The target is a bacterial two-component system response regulator.

Target sequence: MDRERGSVLLVEDDPNDVALTQRAFERAGLANPLQIVNDGEQAIAYLAGEGPYTDRRRHPLPILVLLDLKLPRRSGFDVLGWVRGVPEVRRLPVVVLTSSAQSPDINRAYDAGANSYLVKPVAFEHLLALVRTLGLYWITTNEGPTLSVRA

Starting minibinder: SLEEYVREYESFSETELRSILSLASLLLNAVRRTSPSSERRKNLKKRKEEILSEIIEAVEEVLKRRAQ

Predicted complex (target, then binder):
Amino acid sequence: MDRERGSVLLVEDDPNDVALTQRAFERAGLANPLQIVNDGEQAIAYLAGEGPYTDRRRHPLPILVLLDLKLPRRSGFDVLGWVRGVPEVRRLPVVVLTSSAQSPDINRAYDAGANSYLVKPVAFEHLLALVRTLGLYWITTNEGPTLSVRA
Amino acid sequence: SLEEYVREYESFSETELRSILSLASLLLNAVRRTSPSSERRKNLKKRKEEILSEIIEAVEEVLKRRAQ
Repeated sequence: MDRERGSVLLVEDDPNDVALTQRAFERAGLANPLQIVNDGEQAIAYLAGEGPYTDRRRHPLPILVLLDLKLPRRSGFDVLGWVRGVPEVRRLPVVVLTSSAQSPDINRAYDAGANSYLVKPVAFEHLLALVRTLGLYWITTNEGPTLSVRA
Repeated sequence: SLEEYVREYESFSETELRSILSLASLLLNAVRRTSPSSERRKNLKKRKEEILSEIIEAVEEVLKRRAQ
């Protein structure tokens, strides 16, 4: 399967936030496929290639995870800890996108290995600006994940 | 341009500005570490570095003006 751009995994349980993020990707003109899971267990299963996610042609490993911290069953912190503990995905860029601006959450996310912490903007135009900025990442990762992830 | 970004970011909250700054800084570091395979990709890398640097500079300028 020949793909020009890698996929992004959005981990988000609120269907309104999923819809807004999808719309922002569309309005920003990002061609990257957006794969969506709705809780922490699904996120881990997706990244592990387990359960409904065993077919990597339908569910490719993403180049980036957008992770909400407030998730049912397993928290975003649990997902982050799992990712960093698994050799196959431990270098995967994880950007937190969540409603909390509280310093303990921010500090905990970075301590757990988050690459960036983004607070969900209230205004759609501000979310769109965030997504446009995020879009500059895709080129750096499609050419050589080993070269681009070696931070 | 720098002036266009400054105008855009003047309406953003400090929390939103810090989110953009964190993201742009992360992406700039990632772009700088790439090894472009062609002249076209080298030019694209340079352009992305310039855009990200302008975004960072614009966010910092807005924050600086508010701190004054």

All structures here, and the binding outcomes drawn from them, are computed rather than measured.

What happens when Leu26, in the binder's second helix, changes to Phe? The change is predicted to improve binding. Leucine meets only the target's Asn115, while the larger ring also reaches Pro93 and Val95, probably covering more nonpolar surface. This variant becomes the template, the design on which further changes are made.

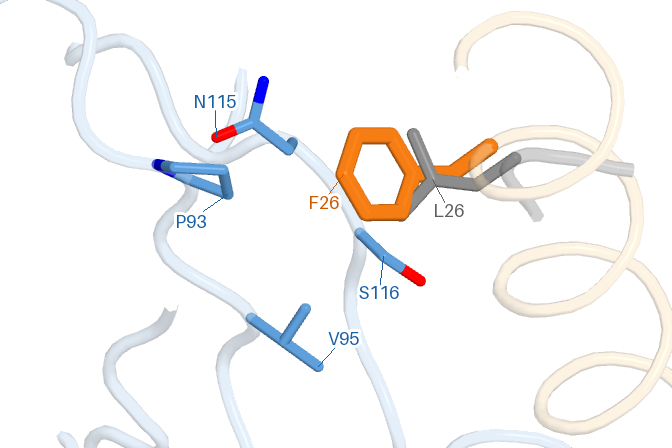
Leu26 to Phe, with the old side chain gray, the new one orange, and target Pro93, Val95 and Asn115 blue. Only one of the repeated predictions is pictured each time, with dashes for its possible hydrogen bonds; the text counts only contacts that most of the models share.

How does the template fare with Glu8 to Pro, Glu16 to Gln and Ile51 to Val, one change per helix? It comes out far behind in the prediction. The binder shifts, and Gln16 hydrogen-bonds to the target's Val119 backbone in place of His126 and Val122. Proline may also disturb the first helix, but the effects cannot be separated.

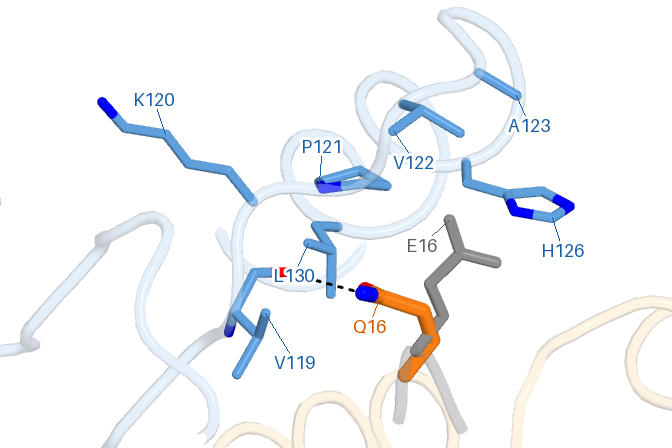
Glu16 to Gln beside target Val119, Pro121 and His126.

What about Glu16 to Arg, Leu23 to Tyr and Ile55 to Phe? The predicted loss is large, and the binder cannot be placed reliably. Its Leu23 normally nestles among target Leu118, Leu130, Thr133 and Leu134, where tyrosine may be too bulky and polar, though the other changes could contribute.

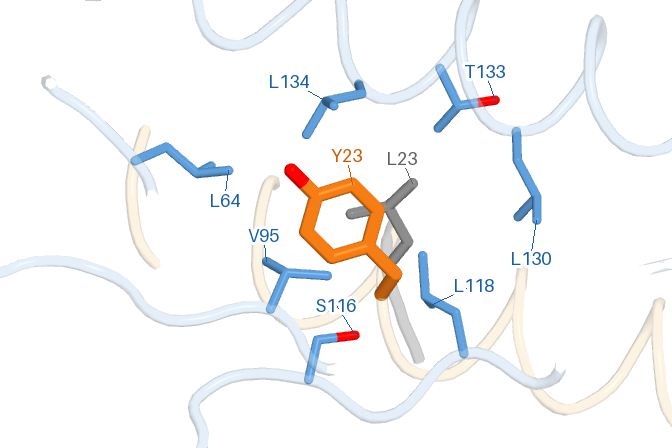
Leu23 to Tyr, overlaid on the template's pose, among target Leu118, Leu130 and Leu134.

Where do Tyr9 to Arg, Phe12 to Leu and Ile20 to Tyr lead? Together they are predicted to impair binding severely. Phe12 rests against target His126 and Ala129, whereas leucine only grazes His126. Tyr20 still meets target Leu130, but the binder moves and its Leu23 loses target Leu134. New contacts elsewhere apparently do not compensate.

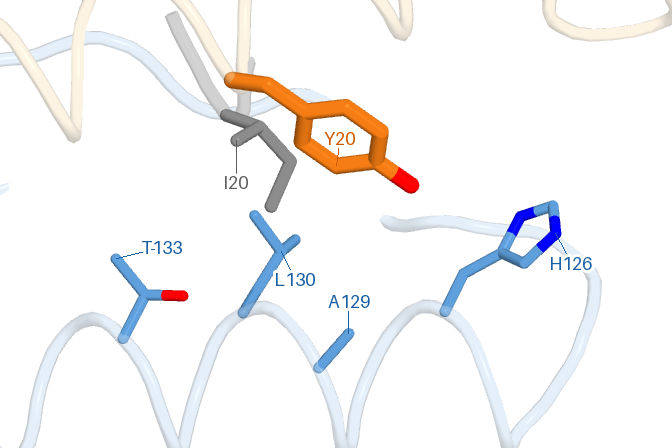
Ile20 to Tyr near target His126, Ala129 and Leu130.

And Glu16 to Val, Ile20 to Thr and Ala24 to Gln, all in the second helix? This variant falls far behind in the prediction, with no dependable placement. Valine cannot make glutamate's hydrogen bonds, and threonine offers target Leu130 less nonpolar surface, so several causes are plausible.

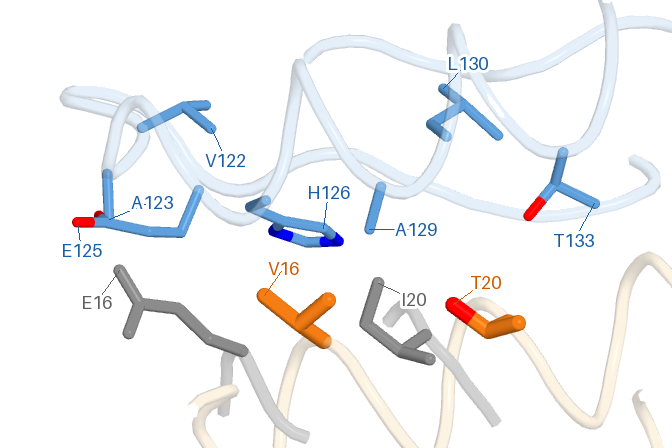
Glu16 to Val and Ile20 to Thr with target His126 and Leu130.

What does Leu23 to Phe do alone? It brings a large predicted loss. The ring keeps leucine's nonpolar neighbors and adds target Val95, but binder residues 22 and 23 lose hydrogen bonds to target Tyr117 and Ser116, respectively. Extra bulk may be wedging the helix away from that strand.

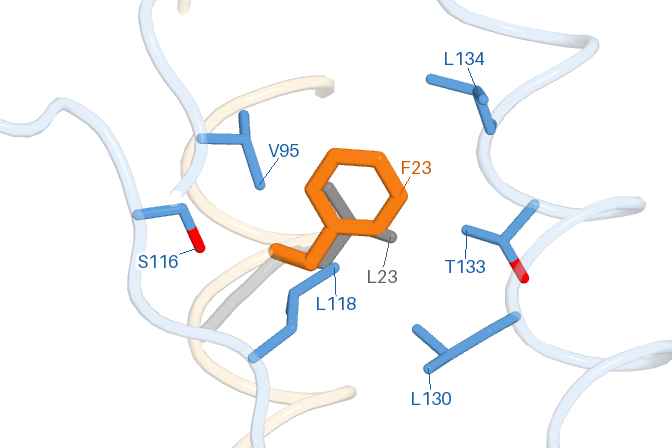
Leu23 to Phe among target Val95, Ser116, Leu118 and Leu134.

Does Glu8 to Val, in the first helix, matter? It is predicted to impair binding. Glutamate only brushes target Ala129 and valine makes no lasting contact, so the contacts explain little. Valine's poorer fit to helices is one possibility.

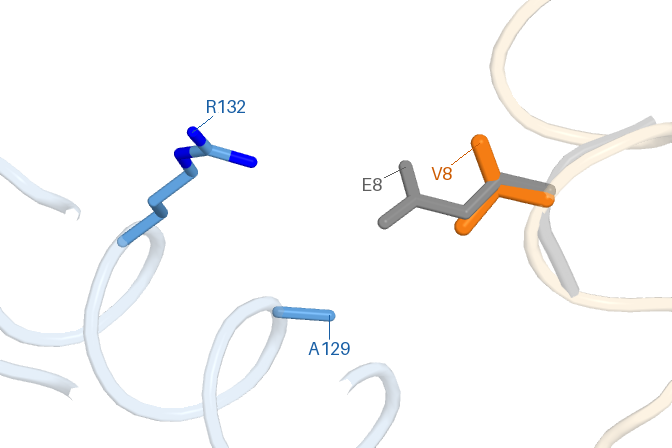
Glu8 to Val near target Ala129 and Arg132.

What follows from Glu16 to Asp, Ser22 to His and Asn43 to Lys? The variant comes out behind in the prediction. Asp16 retains target Pro121 and His126, and position 43 stays off the interface. His22, however, gives up serine's hydrogen bonds to target Tyr110, Ser116 and Tyr117, making it a likely but unproven cause.

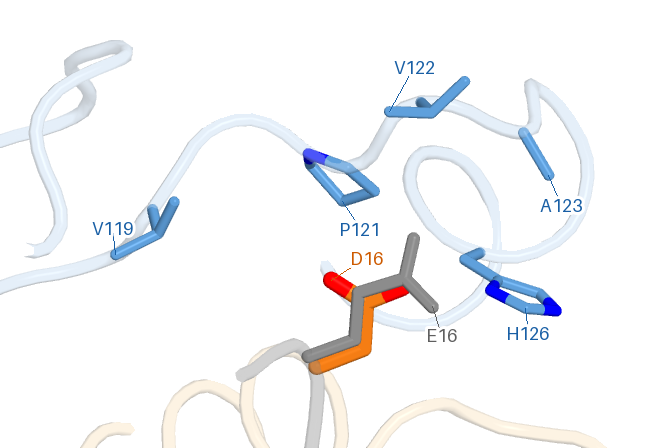
Glu16 to Asp beside target Pro121, Val122 and His126.

How does the binder respond to Leu23 to Lys? Predicted binding is sharply impaired, and the binder's position becomes uncertain. Lysine would put a charge among the target leucines that surround Leu23, which is probably costly without an opposite charge nearby.

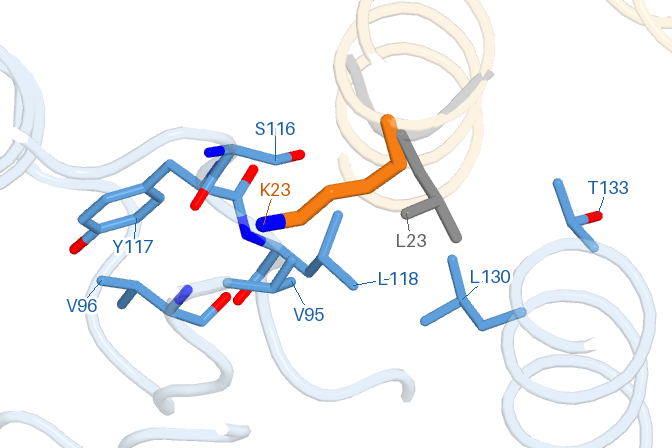
Leu23 to Lys, overlaid on the template's pose, with target Val95, Leu118 and Leu130.

What if Phe12 to Glu, Phe26 to Tyr and Leu52 to Val come together? The result is a large predicted loss, without a trustworthy arrangement of the complex. All three alter nonpolar side chains that lie against the target, at Ala129, Val95 and Leu136 respectively, so none can be singled out.

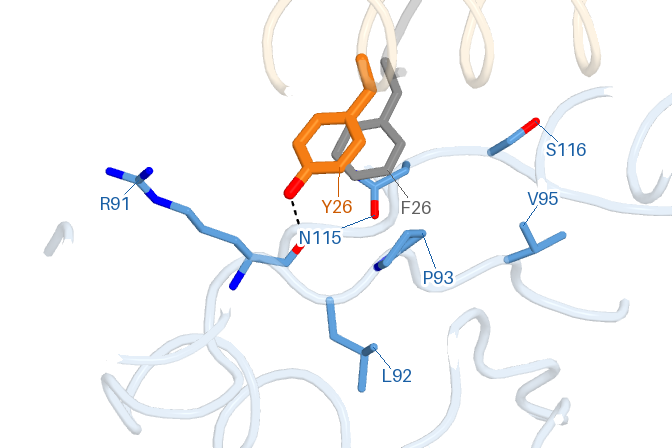
Phe26 to Tyr near target Pro93, Val95 and Asn115.

What comes of shortening Leu27 to Val in the second helix? This variant comes out ahead in the prediction. Valine keeps target Tyr137 and trades Thr133 and Leu134 for Leu136. The binder's Phe26 now also reaches Tyr137, and its Lys48 hydrogen-bonds to the Leu136 backbone, suggesting that a smaller side chain lets its neighbors settle closer. Val27 joins the template.

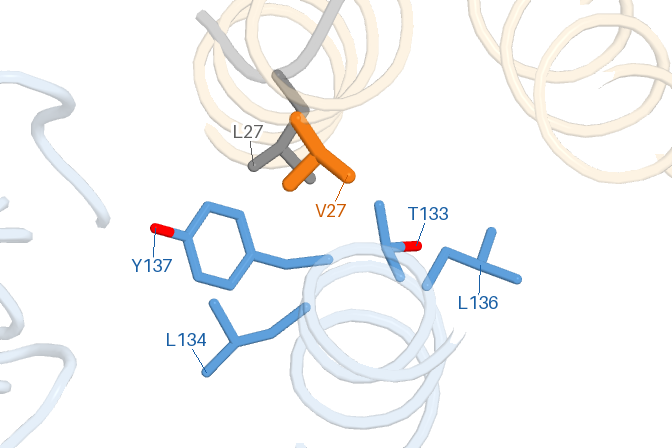
Leu27 to Val beside target Thr133, Leu134, Leu136 and Tyr137.

How do Ser22 to Ala, Lys45 to Pro and Ile55 to Ala play out? They give a predicted loss. Without serine's hydroxyl, position 22 loses its hydrogen bonds to target Tyr110 and Tyr117, holding Ser116 only through its backbone. Pro45 has no lasting target contact but could distort the third helix.

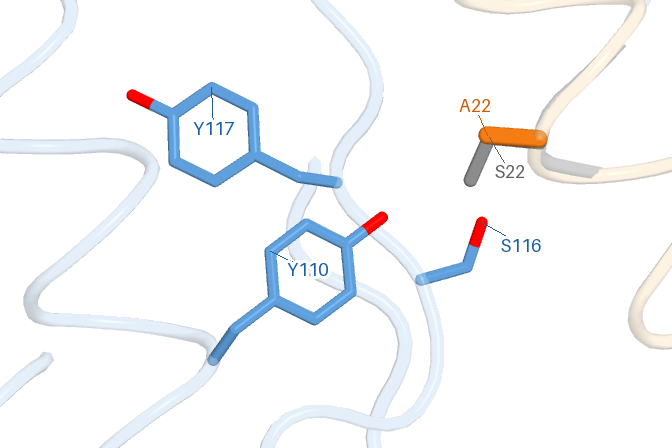
Ser22 to Ala with target Tyr110, Ser116 and Tyr117.

What about Ser13 to Thr, Glu16 to Ser and Ile20 to Leu? The combination is a predicted gain. Ser16 lets go of target Pro121 but keeps the hydrogen bond to His126, which Thr13 now skims. Leu20 stays on target Leu130 and exchanges Ala129 for Thr133. The fit along this target helix may be better, though no single change can take the credit. All three enter the template.

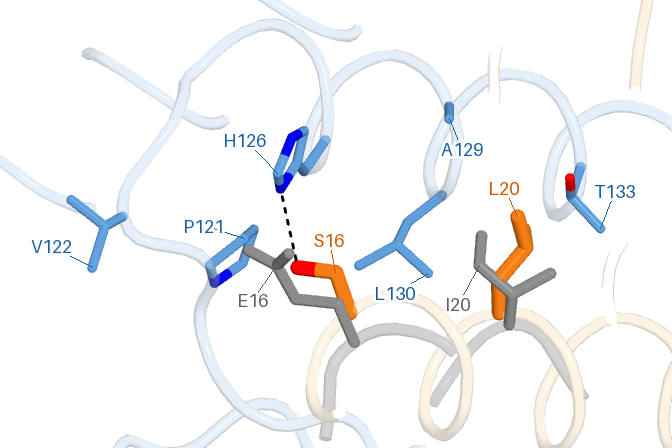
Glu16 to Ser and Ile20 to Leu near target His126, Leu130 and Thr133.

Does Ser19 to Thr, one extra methyl group on the second helix, make a difference? It is predicted to impair binding. Threonine keeps serine's contact with target Leu118 and its hydrogen bond to the Val119 backbone, and even adds Leu130. The contacts do not explain the loss.

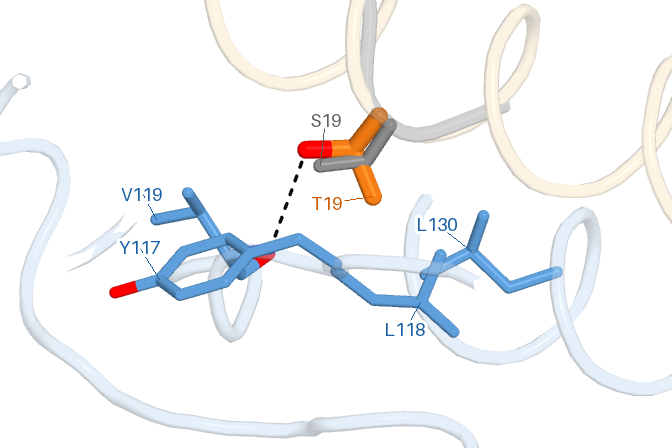
Ser19 to Thr beside target Leu118, Val119 and Leu130.

What is the effect of Ser16 to Arg? The variant comes out behind in the prediction. Arginine forms a salt bridge with target Glu125 but drops the hydrogen bond to His126. The binder shifts, and its Ser19 loses target Leu118 and Val119, which seems to outweigh the new charge pairing.

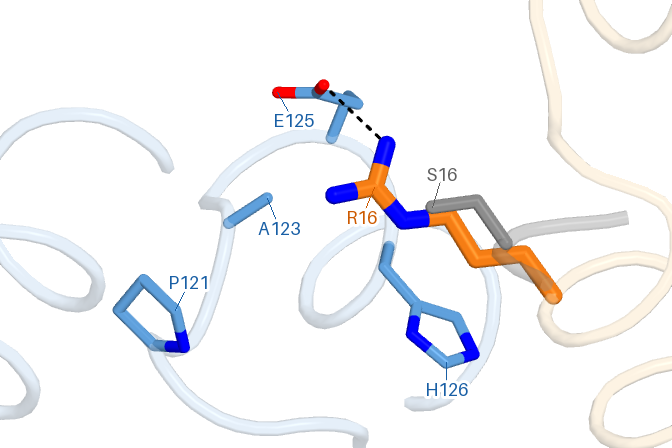
Ser16 to Arg near target Glu125 and His126.

And Pro36 to Tyr, in the loop after the second helix? Predicted binding is essentially unchanged. Tyrosine reaches target Ile139 where proline had no lasting contact, but this peripheral touch appears to add little. The template keeps Pro36.

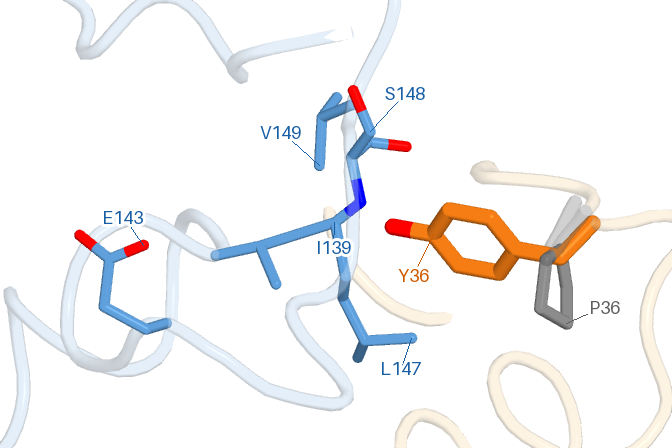
Pro36 to Tyr with target Ile139 and Glu143.

The best design carries Ser13 to Thr, Glu16 to Ser, Ile20 to Leu, Leu26 to Phe and Leu27 to Val. It comes out far ahead of the start in the prediction, with a confidently modelled interface.

Final sequence: SLEEYVREYESFTETSLRSLLSLASFVLNAVRRTSPSSERRKNLKKRKEEILSEIIEAVEEVLKRRAQ

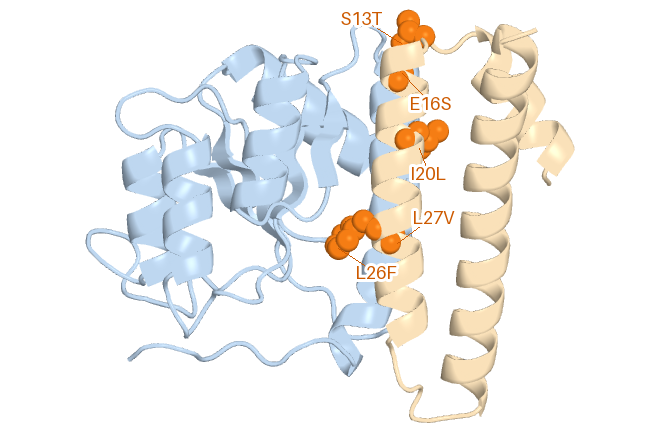
The final complex, with the target pale blue, the binder pale orange and the changed side chains as orange spheres.

The predictions favor a binder whose second helix lays well-sized nonpolar side chains along this target. At the center, Leu23 sits among target Val95, Leu118, Leu130, Thr133 and Leu134, where both a ring and a charge are disfavored. Position 26 prefers phenylalanine to leucine against target Pro93 and Val95, while position 27 prefers the smaller valine beside Leu136 and Tyr137. The binder's Phe12 and Leu20 cover the target helix from His126 to Thr133, and its Leu44, Lys48, Ile51 and Leu52 cover Leu136 and Ile139.

Alongside that face, the predictions favor small hydrogen-bonding residues: Ser16 for target His126, Ser19 for the Val119 backbone, and Ser22 for Tyr110 and Ser116. They argue against arginine at 16, threonine at 19 and valine at 8. Less certainly, since these changes came with others, they also discourage replacing Phe12 or Ser22 and putting proline in a helix. An added contact is not enough for a predicted gain, especially when it costs existing hydrogen bonds.